# Mutations of a nanobody against a DHHA1 domain-containing protein from Poales

Target sequence: MWWCHQGLPIMVFSTDEASNKAVIYAGVPADAPNGFKVLDWLTPSIAPLKGKGGGGKNGLAQGQGSDASRVKEAMELATQIASMKLS

Starting nanobody, numbered sequentially: DVQLVESGGGLVQPGGSLRLSCAASGDISEIVFMGWYRQAPGKQRELVATIVEDYPPIYADSVKGRFTISRDNAKNTVYLQMNSLRPEDTAVYYCNARIRFSDGSSRRYWGQGTLVTVSS

Computed backbone of the complex, before any changes:
């Protein structure tokens, strides 16, 4: 997995303006700190998108949201939560 | 425009408790998230606790189990109940919120901060 081998947590947002939907993929490396679980990161980050996430196996999760206009807010939360958990 | 006003800071002995409040006022359509940051001397500002819409609160590991964030939606107010305080909790605590307006735009706002000192 490309992002897991980089040693950094990554969250990717893919939006479809026509349907006003977003798909989110999140990856956390296998050697991430014990308190940094991918679903605990993804789920609150995508709340502004009215999003729901699933997965968590092998540090990988995905989600979807029904308000793509709020992706910037979700990205900001993802950054803030990651910073809080890695510090 | 929007203002965030913190209150409740002060001097307390280790093991003590304080309750911080942050009231948001102004032309607000929706609050995307509200929460508390803190900045200790010589340190970067860090997120302590936040409430995102209807999701359960999120806490920094260093305060989990001791601090409780809550929200009164009718008053656009967030609270931070701080129990079992330690000297390392000494910091200026800042309220922060992302406010969405009726035109669909949103902005982050900060309060001026309230000082919490934990010392014997």
């Amino acid at each position: 997995m490309w992002w897991c081998h980089q040693g950094l947590p990554i969250m990717v947002f893919s939006t479809d303006e026509a349907s006003n939907k977003a798909v989110i993929y999140a990856g956390v490396p296998a050697d991430a700190p014990n308190g940094f679980k991918v679903l605990d990161w993804l789920t609150p980050s995508i709340a502004p998108l009215k999003g729901k996430g699933g997965g968590g196996k092998n540090g990988l999760a995905q989600g979807q949201g029904s308000d793509a206009s709020r992706v910037k807010e979700a990205m900001e939360l993802a950054t803030q939560i990651a910073s809080m958990k890695l510090s | 425009d929007v203002q965030l006003v913190e209150s409740g800071g002060g001097l307390v002995q280790p093991g003590g408790s304080l309750r911080l409040s942050c009231a948001a006022s102004g032309d607000i359509s929706e609050i995307v998230f509200m929460g508390w940051y803190r900045q200790a001397p010589g340190k970067q500002r860090e997120l302590v606790a936040t409430i995102v819409e209807d999701y359960p609160p999120i806490y920094a590991d260093s305060v989990k189990g001791r601090f409780t964030i809550s929200r009164d939606n009718a008053k656009n107010t967030v609270y931070l109940q701080m129990n079992s305080l330690r000297p390392e909790d000494t910091a200026v605590y800042y309220c922060n919120a992302r406010i969405r307006f009726s035109d669909g735009s949103s902005r982050r706002y900060w309060g001026q901060g309230t000082l919490v000192t934990v010392s014997s």

All structures and effects on binding described here came from calculation rather than experiment.

## Step 1: R108I

The nanobody mutation R108I was predicted to destabilize the complex. In CDR3, Arg108 had lain against target Glu76 and formed a salt bridge with it. Isoleucine cannot pair with a carboxylate, which may explain the loss, and the variant could not be placed reliably. The starting design remained the current lead.

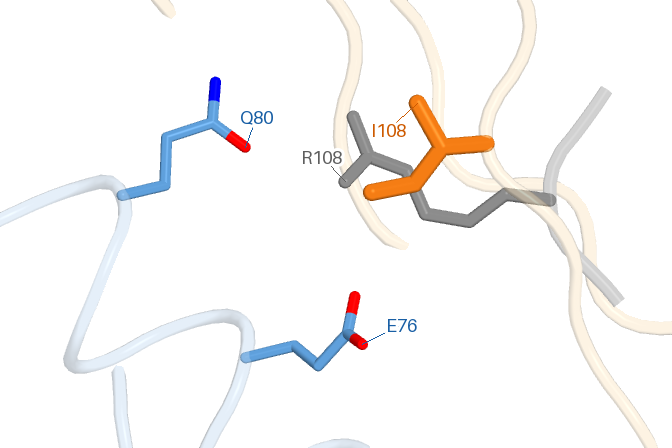
R108I near target Glu76 and Gln80, with the old side chain gray, the new one orange and target residues blue. These views use one predicted model apiece and draw its polar contacts as dashes; the text counts only contacts that most of the models share.

## Step 2: F33Y+E53D+I58V

Together, F33Y+E53D+I58V were predicted to stabilize the complex, and the variant became the current lead. In CDR1, Tyr33 kept phenylalanine's contact with target Leu77 and added hydrogen bonds to Glu76 and Gln80. In CDR2, the shorter Asp53 lost the salt bridge to target Arg70 and only grazed Ala47, while Val58 added target Met84 to isoleucine's contacts with Pro44 and Ile81. The backbone of nanobody Tyr59 also gained a hydrogen bond to target Lys85. This step could not apportion credit among the mutations.

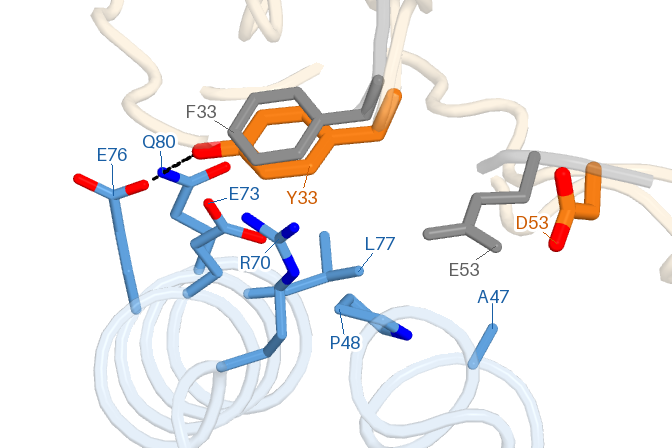
F33Y and E53D with target Ala47, Arg70, Glu76, Leu77 and Gln80.

## Step 3: S106F

S106F was predicted to destabilize the complex strongly and was discarded. Ser106 in CDR3 had sat against target Glu73 and hydrogen-bonded to it. Phenylalanine removed the hydroxyl and added bulk, either of which could explain why no dependable binding arrangement emerged.

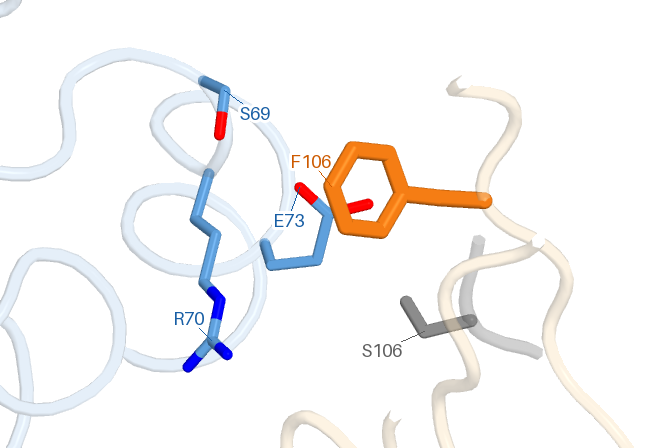
S106F beside target Ser69, Arg70 and Glu73.

## Step 4: T50S

For T50S, the prediction was a large destabilization, leaving the current lead unchanged. Thr50 in CDR2 had only brushed target Leu77 and Ile81, and the variant's placement was uncertain. Such light contacts did not explain so large an effect from losing a methyl group.

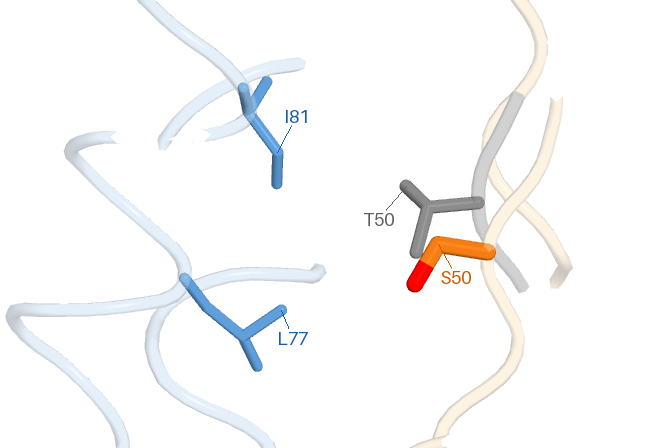
T50S near target Leu77 and Ile81.

## Step 5: R100D+G104W+S106R

The CDR3 combination R100D+G104W+S106R was predicted to destabilize the complex severely and was dropped. Nanobody Arg100 had formed a salt bridge with target Glu73 while lying against the like-charged Arg70. Gly104 had lacked a persistent contact, and Ser106 had bonded to target Glu73. Charge reversal, added bulk and hydroxyl loss were all possible causes, with no reliable structure to distinguish them.

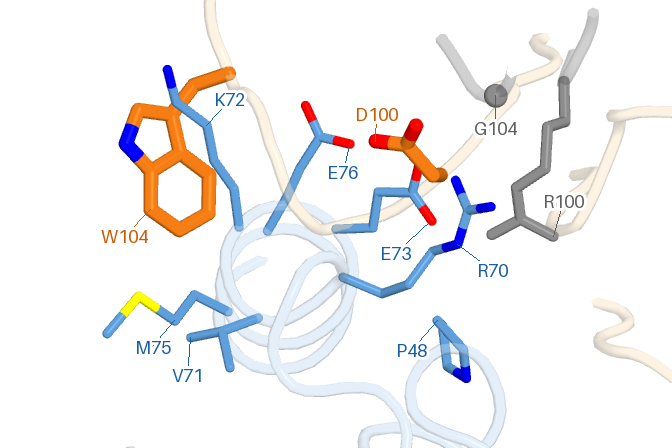
G104W and R100D, overlaid on the earlier design's pose, near target Pro48, Arg70, Glu73 and Glu76.

## Step 6: S106N

S106N was predicted to destabilize the complex greatly and was not kept. Asparagine could in principle replace serine's hydrogen bond to target Glu73, but no trustworthy fit was found. Together with S106F, this suggested that the site needed serine's small size or geometry as well as polarity.

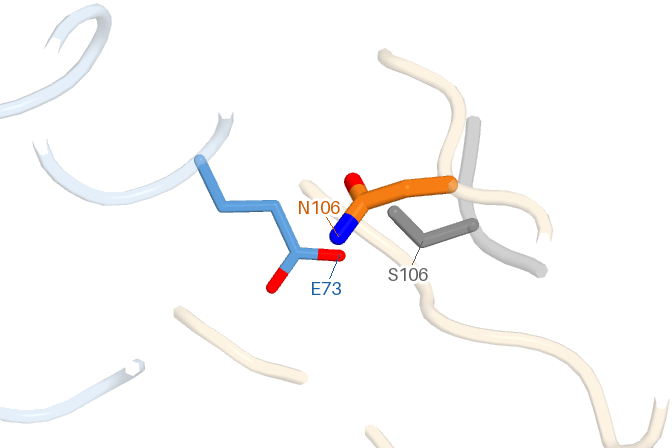
S106N beside target Glu73, overlaid on the earlier design's pose.

## Step 7: V52R+Y59L+S106R

A large destabilization was predicted for V52R+Y59L+S106R, so the current lead stood. In CDR2, Val52 had nestled against target Ala47 and Leu77, a nonpolar patch probably ill-suited to arginine. Nanobody Tyr59 had bonded to target Lys85 through its backbone, which leucine shares, and Ser106 to target Glu73 through its hydroxyl. The variant's position was unresolved, and no single mutation could be blamed.

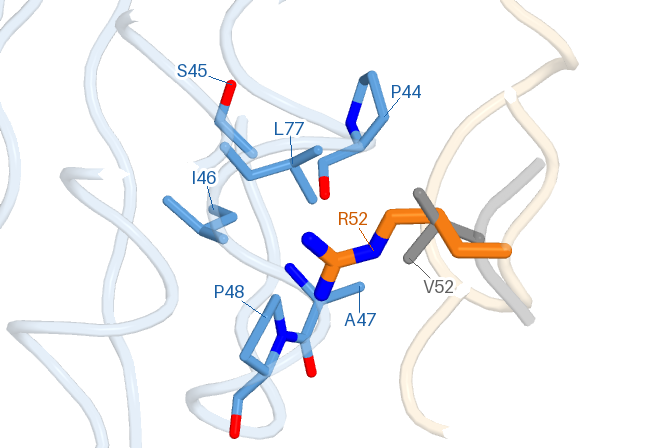
V52R, overlaid on the earlier design's pose, near target Pro44, Ala47, Pro48 and Leu77.

## Step 8: V32Y

V32Y was predicted to destabilize the complex and was set aside. Val32 in CDR1 had rested on target Pro48, whereas the tyrosine variant could not be positioned with confidence. The ring may have been too large for this nonpolar contact.

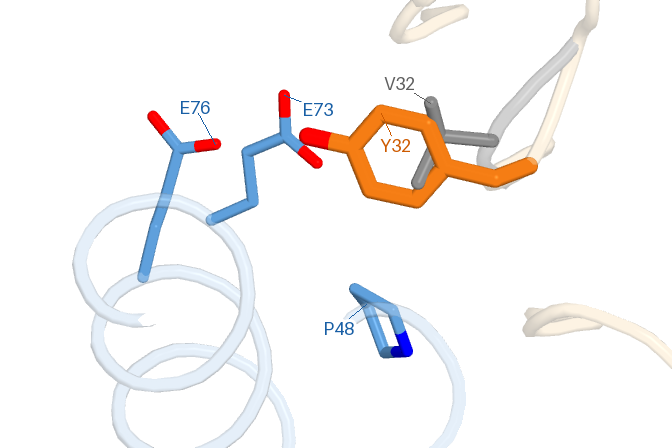
V32Y, overlaid on the earlier design's pose, near target Pro48, Glu73 and Glu76.

## Step 9: R100Y

With R100Y, predicted stability was essentially unchanged, and the current lead was retained. Nanobody Tyr100 gave up the salt bridge to target Glu73 but touched both Glu73 and Arg70, hydrogen-bonding to the latter. That bond and relief of the repulsion from Arg70 plausibly offset the loss.

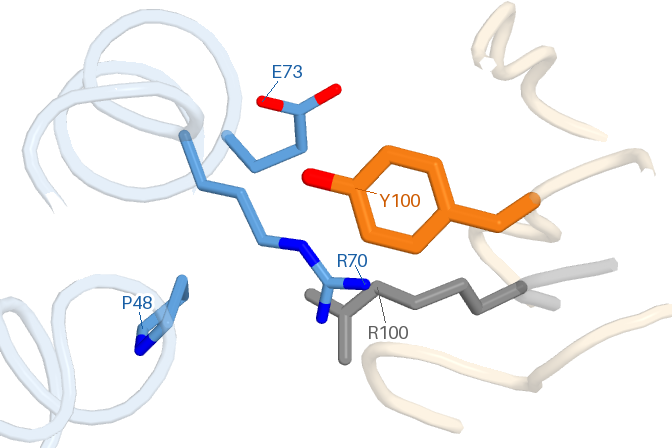
R100Y with target Pro48, Arg70 and Glu73.

## Step 10: R100Q

R100Q was predicted to leave stability about the same and was not adopted. Nanobody Gln100 traded arginine's contacts for a hydrogen bond to target Arg70, and nanobody Val52 lost touch with target Leu77. A neutral hydrogen-bonding residue again seemed adequate beside the target's opposite charges.

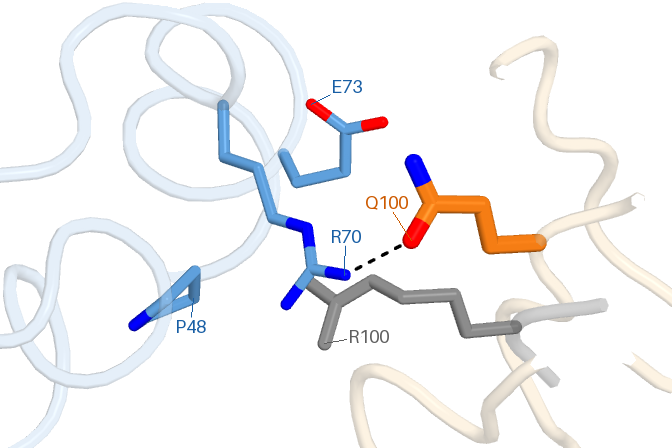
R100Q with target Pro48, Arg70 and Glu73.

## Step 11: R98E

R98E was predicted to destabilize the complex sharply and was rejected. Arg98 in CDR3 had lain along target Glu73 and formed a salt bridge with Glu76. The variant gave no reliable structure, but a carboxylate would probably be repelled by both glutamates.

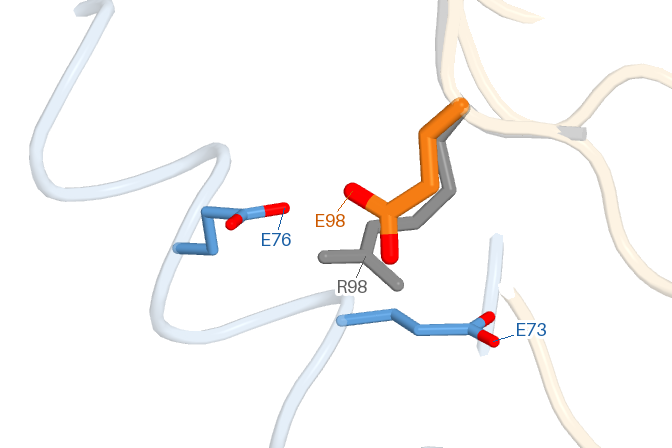
R98E, overlaid on the earlier design's pose, beside target Glu73 and Glu76.

## Step 12: G104P

The calculation for G104P indicated a strongly destabilized complex, and the mutation was dropped. Gly104 in CDR3 had made no lasting contact with the target, so contacts did not explain the result. The variant's placement was unclear, although proline's rigidity may have distorted the loop.

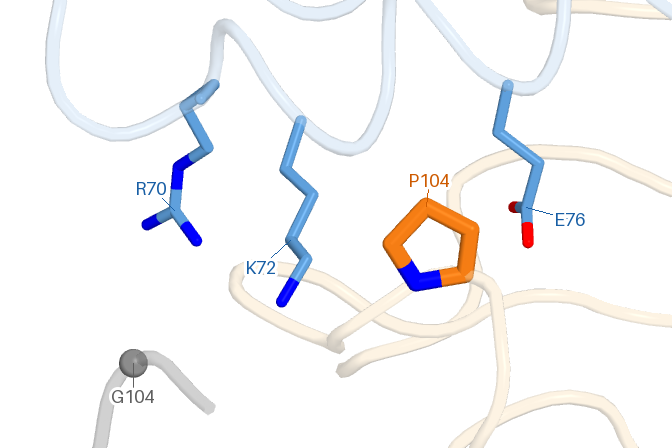
G104P, overlaid on the earlier design's pose, near target Arg70, Lys72 and Glu76.

## Step 13: Y55L

Y55L was predicted to stabilize the complex substantially and was carried into the current lead. In CDR2, Tyr55 had contacted target Thr43 and Ala47, whereas Leu55 met Thr43 and Pro44. Nanobody Val52 also gained contact with Pro44. The smaller aliphatic side chain probably let the loop fit this helix better.

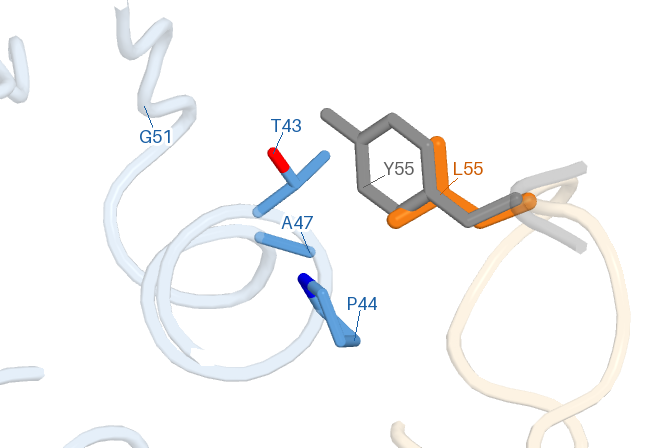
Y55L with target Thr43, Pro44, Ala47 and Gly51.

## Step 14: R100K

R100K was predicted to destabilize the complex heavily and was not kept. By now, nanobody Arg100 hydrogen-bonded to the backbone of target Pro48 besides contacting Arg70 and pairing with Glu73. The lysine variant had no dependable fit. Lysine may have kept the repulsion from Arg70, which tyrosine and glutamine avoided, without arginine's compensating spread of hydrogen bonds.

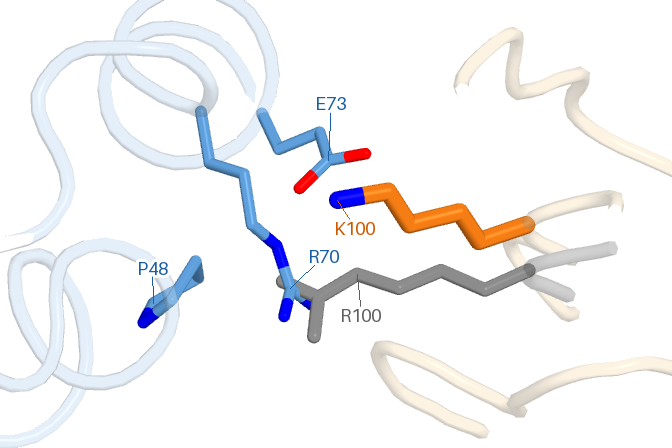
R100K with target Pro48, Arg70 and Glu73.

## Step 15: R108N

A destabilized complex was predicted for R108N, so the current lead stayed. Nanobody Asn108 replaced the salt bridge to target Glu76 with a hydrogen bond. Nanobody Tyr33 lost both hydrogen bonds, and Arg98 its contact with target Glu73. New contacts of nanobody Val52 and Val58 with target Ala47 and Ile81, respectively, apparently did not compensate. As with isoleucine, the missing charge probably mattered.

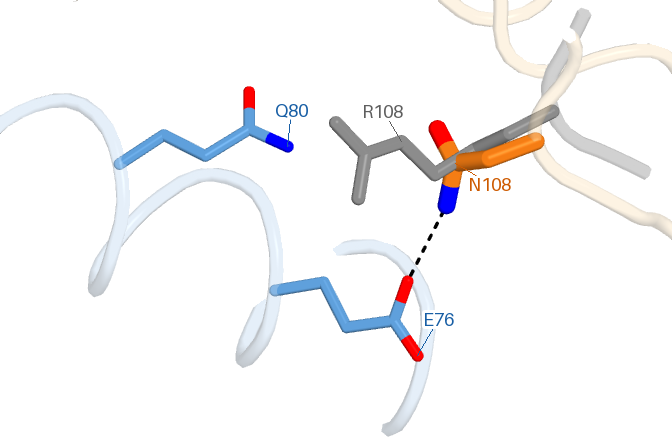
R108N near target Glu76 and Gln80.

## Step 16: Y33F

The reversion Y33F was predicted to destabilize the complex, and tyrosine was retained. Nanobody Phe33 touched target Glu76 and Leu77 but could not hydrogen-bond to Glu76 or Gln80. Target Arg70 gained a salt bridge with nanobody Glu30 but lost a bond to the Gly104 backbone, and nanobody Val58 gained contact with target Ile81. This isolated change supported a contribution from the tyrosine hydroxyl.

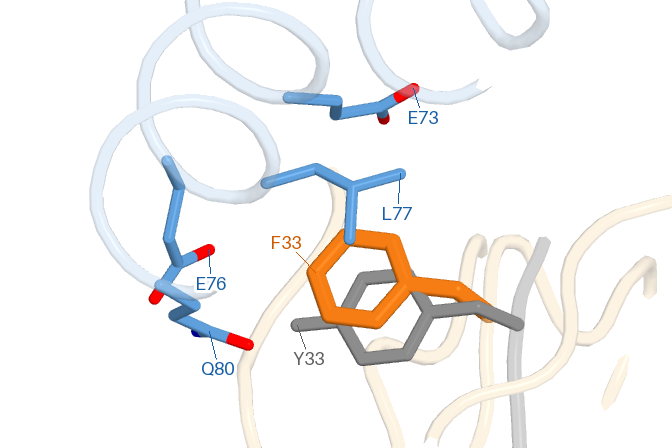
Y33F with target Glu73, Glu76, Leu77 and Gln80.

## Step 17: R108K

R108K was predicted to stabilize the complex and joined the current lead. Nanobody Lys108 kept the salt bridge to target Glu76 without arginine's additional packing. This fitted a preference for positive charge here, although the contacts did not explain lysine's advantage.

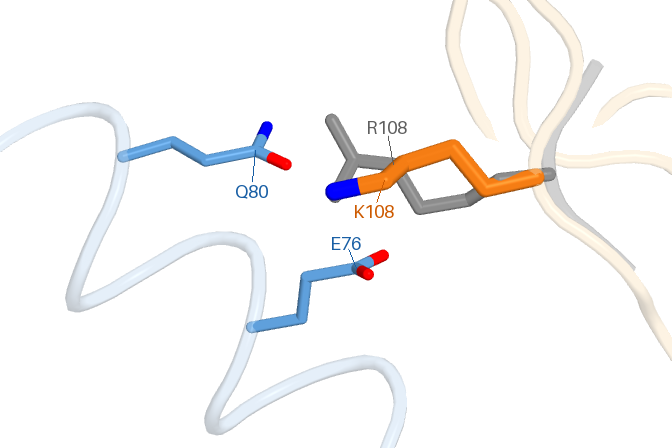
R108K near target Glu76 and Gln80.

## Step 18: Y33F+V52L+S106K

In combination, Y33F+V52L+S106K were predicted to destabilize the complex greatly and were discarded. They removed the nanobody hydroxyls bonded to target Glu76, Gln80 and Glu73, and enlarged the side chain touching target Pro44 and Leu77. No reliable arrangement emerged. Single mutations at nanobody positions 33 and 106 had already been unfavorable, so the role of V52L remained unknown.

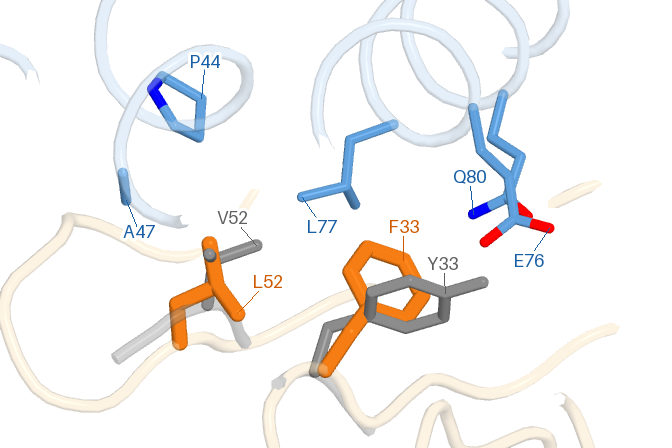
Y33F and V52L, overlaid on the earlier design's pose, near target Pro44, Ala47, Glu76, Leu77 and Gln80.

## Step 19: L55Y

L55Y was predicted to destabilize the complex strongly, so leucine stayed. Nanobody Tyr55 kept target Thr43, exchanged Pro44 for Ala47 and hydrogen-bonded to the Gly51 backbone. Nanobody Val32, Val52 and Val58 gained contacts with target Glu73, Ala47 and Ile81, respectively. However, Val52 lost target Pro44, and nanobody Arg100 lost its bond to Pro48. Mirroring step 13, this suggested that the fit around Pro44 outweighed the added contacts.

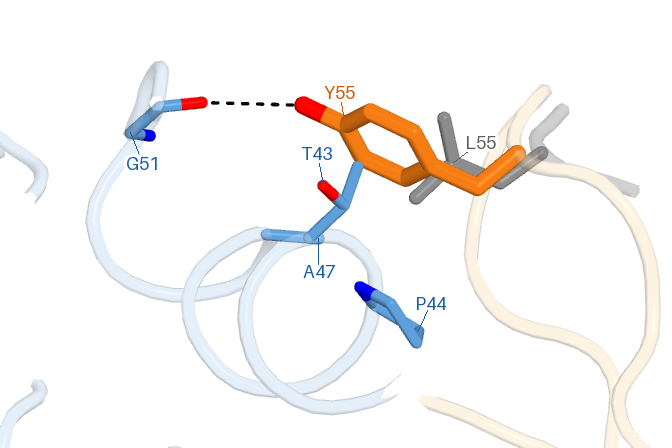
L55Y with target Thr43, Pro44, Ala47 and Gly51.

## Final design and the target's preferences

The best design carried F33Y+E53D+Y55L+I58V+R108K. It was predicted to form a much more stable complex than the starting nanobody, with moderate confidence in the modelled interface.

Final sequence: DVQLVESGGGLVQPGGSLRLSCAASGDISEIVYMGWYRQAPGKQRELVATIVDDLPPVYADSVKGRFTISRDNAKNTVYLQMNSLRPEDTAVYYCNARIRFSDGSSRKYWGQGTLVTVSS

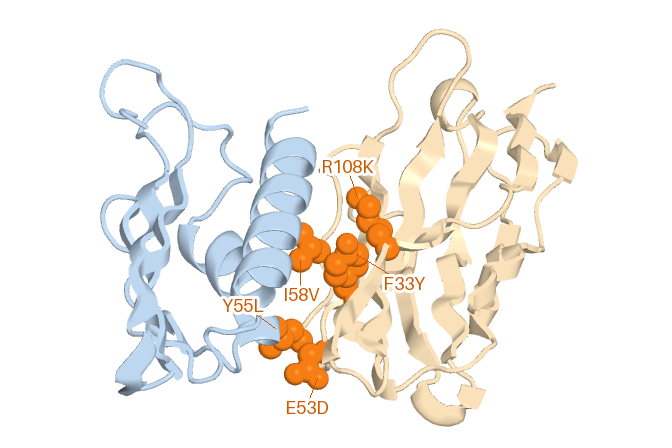
The whole final complex, with the target pale blue, the nanobody pale orange and side chains that differ from the start as orange spheres.

The predictions favored compact aliphatic side chains against the target's helical surface at Thr43, Pro44, Pro48 and Leu77, supplied by nanobody Val32, Val52, Leu55 and Val58. Tyrosine was disfavored at nanobody positions 32 and 55, as was serine in place of Thr50. Framework residues completed the interface, with Leu47 and Ala60 against target Met84 and Asp61 paired with target Lys85, although these were never varied.

Around target Glu73, Glu76 and Gln80, the predictions favored positive charges and well-placed hydroxyls on the nanobody: Arg98, lysine over arginine at 108, Tyr33 and the small Ser106. Nanobody position 100, beside target Arg70, tolerated arginine, tyrosine or glutamine but not lysine. The computed results argued against an acidic residue at 98, a neutral one at 108, loss of the hydroxyl at 33, larger side chains at 106 and proline at 104.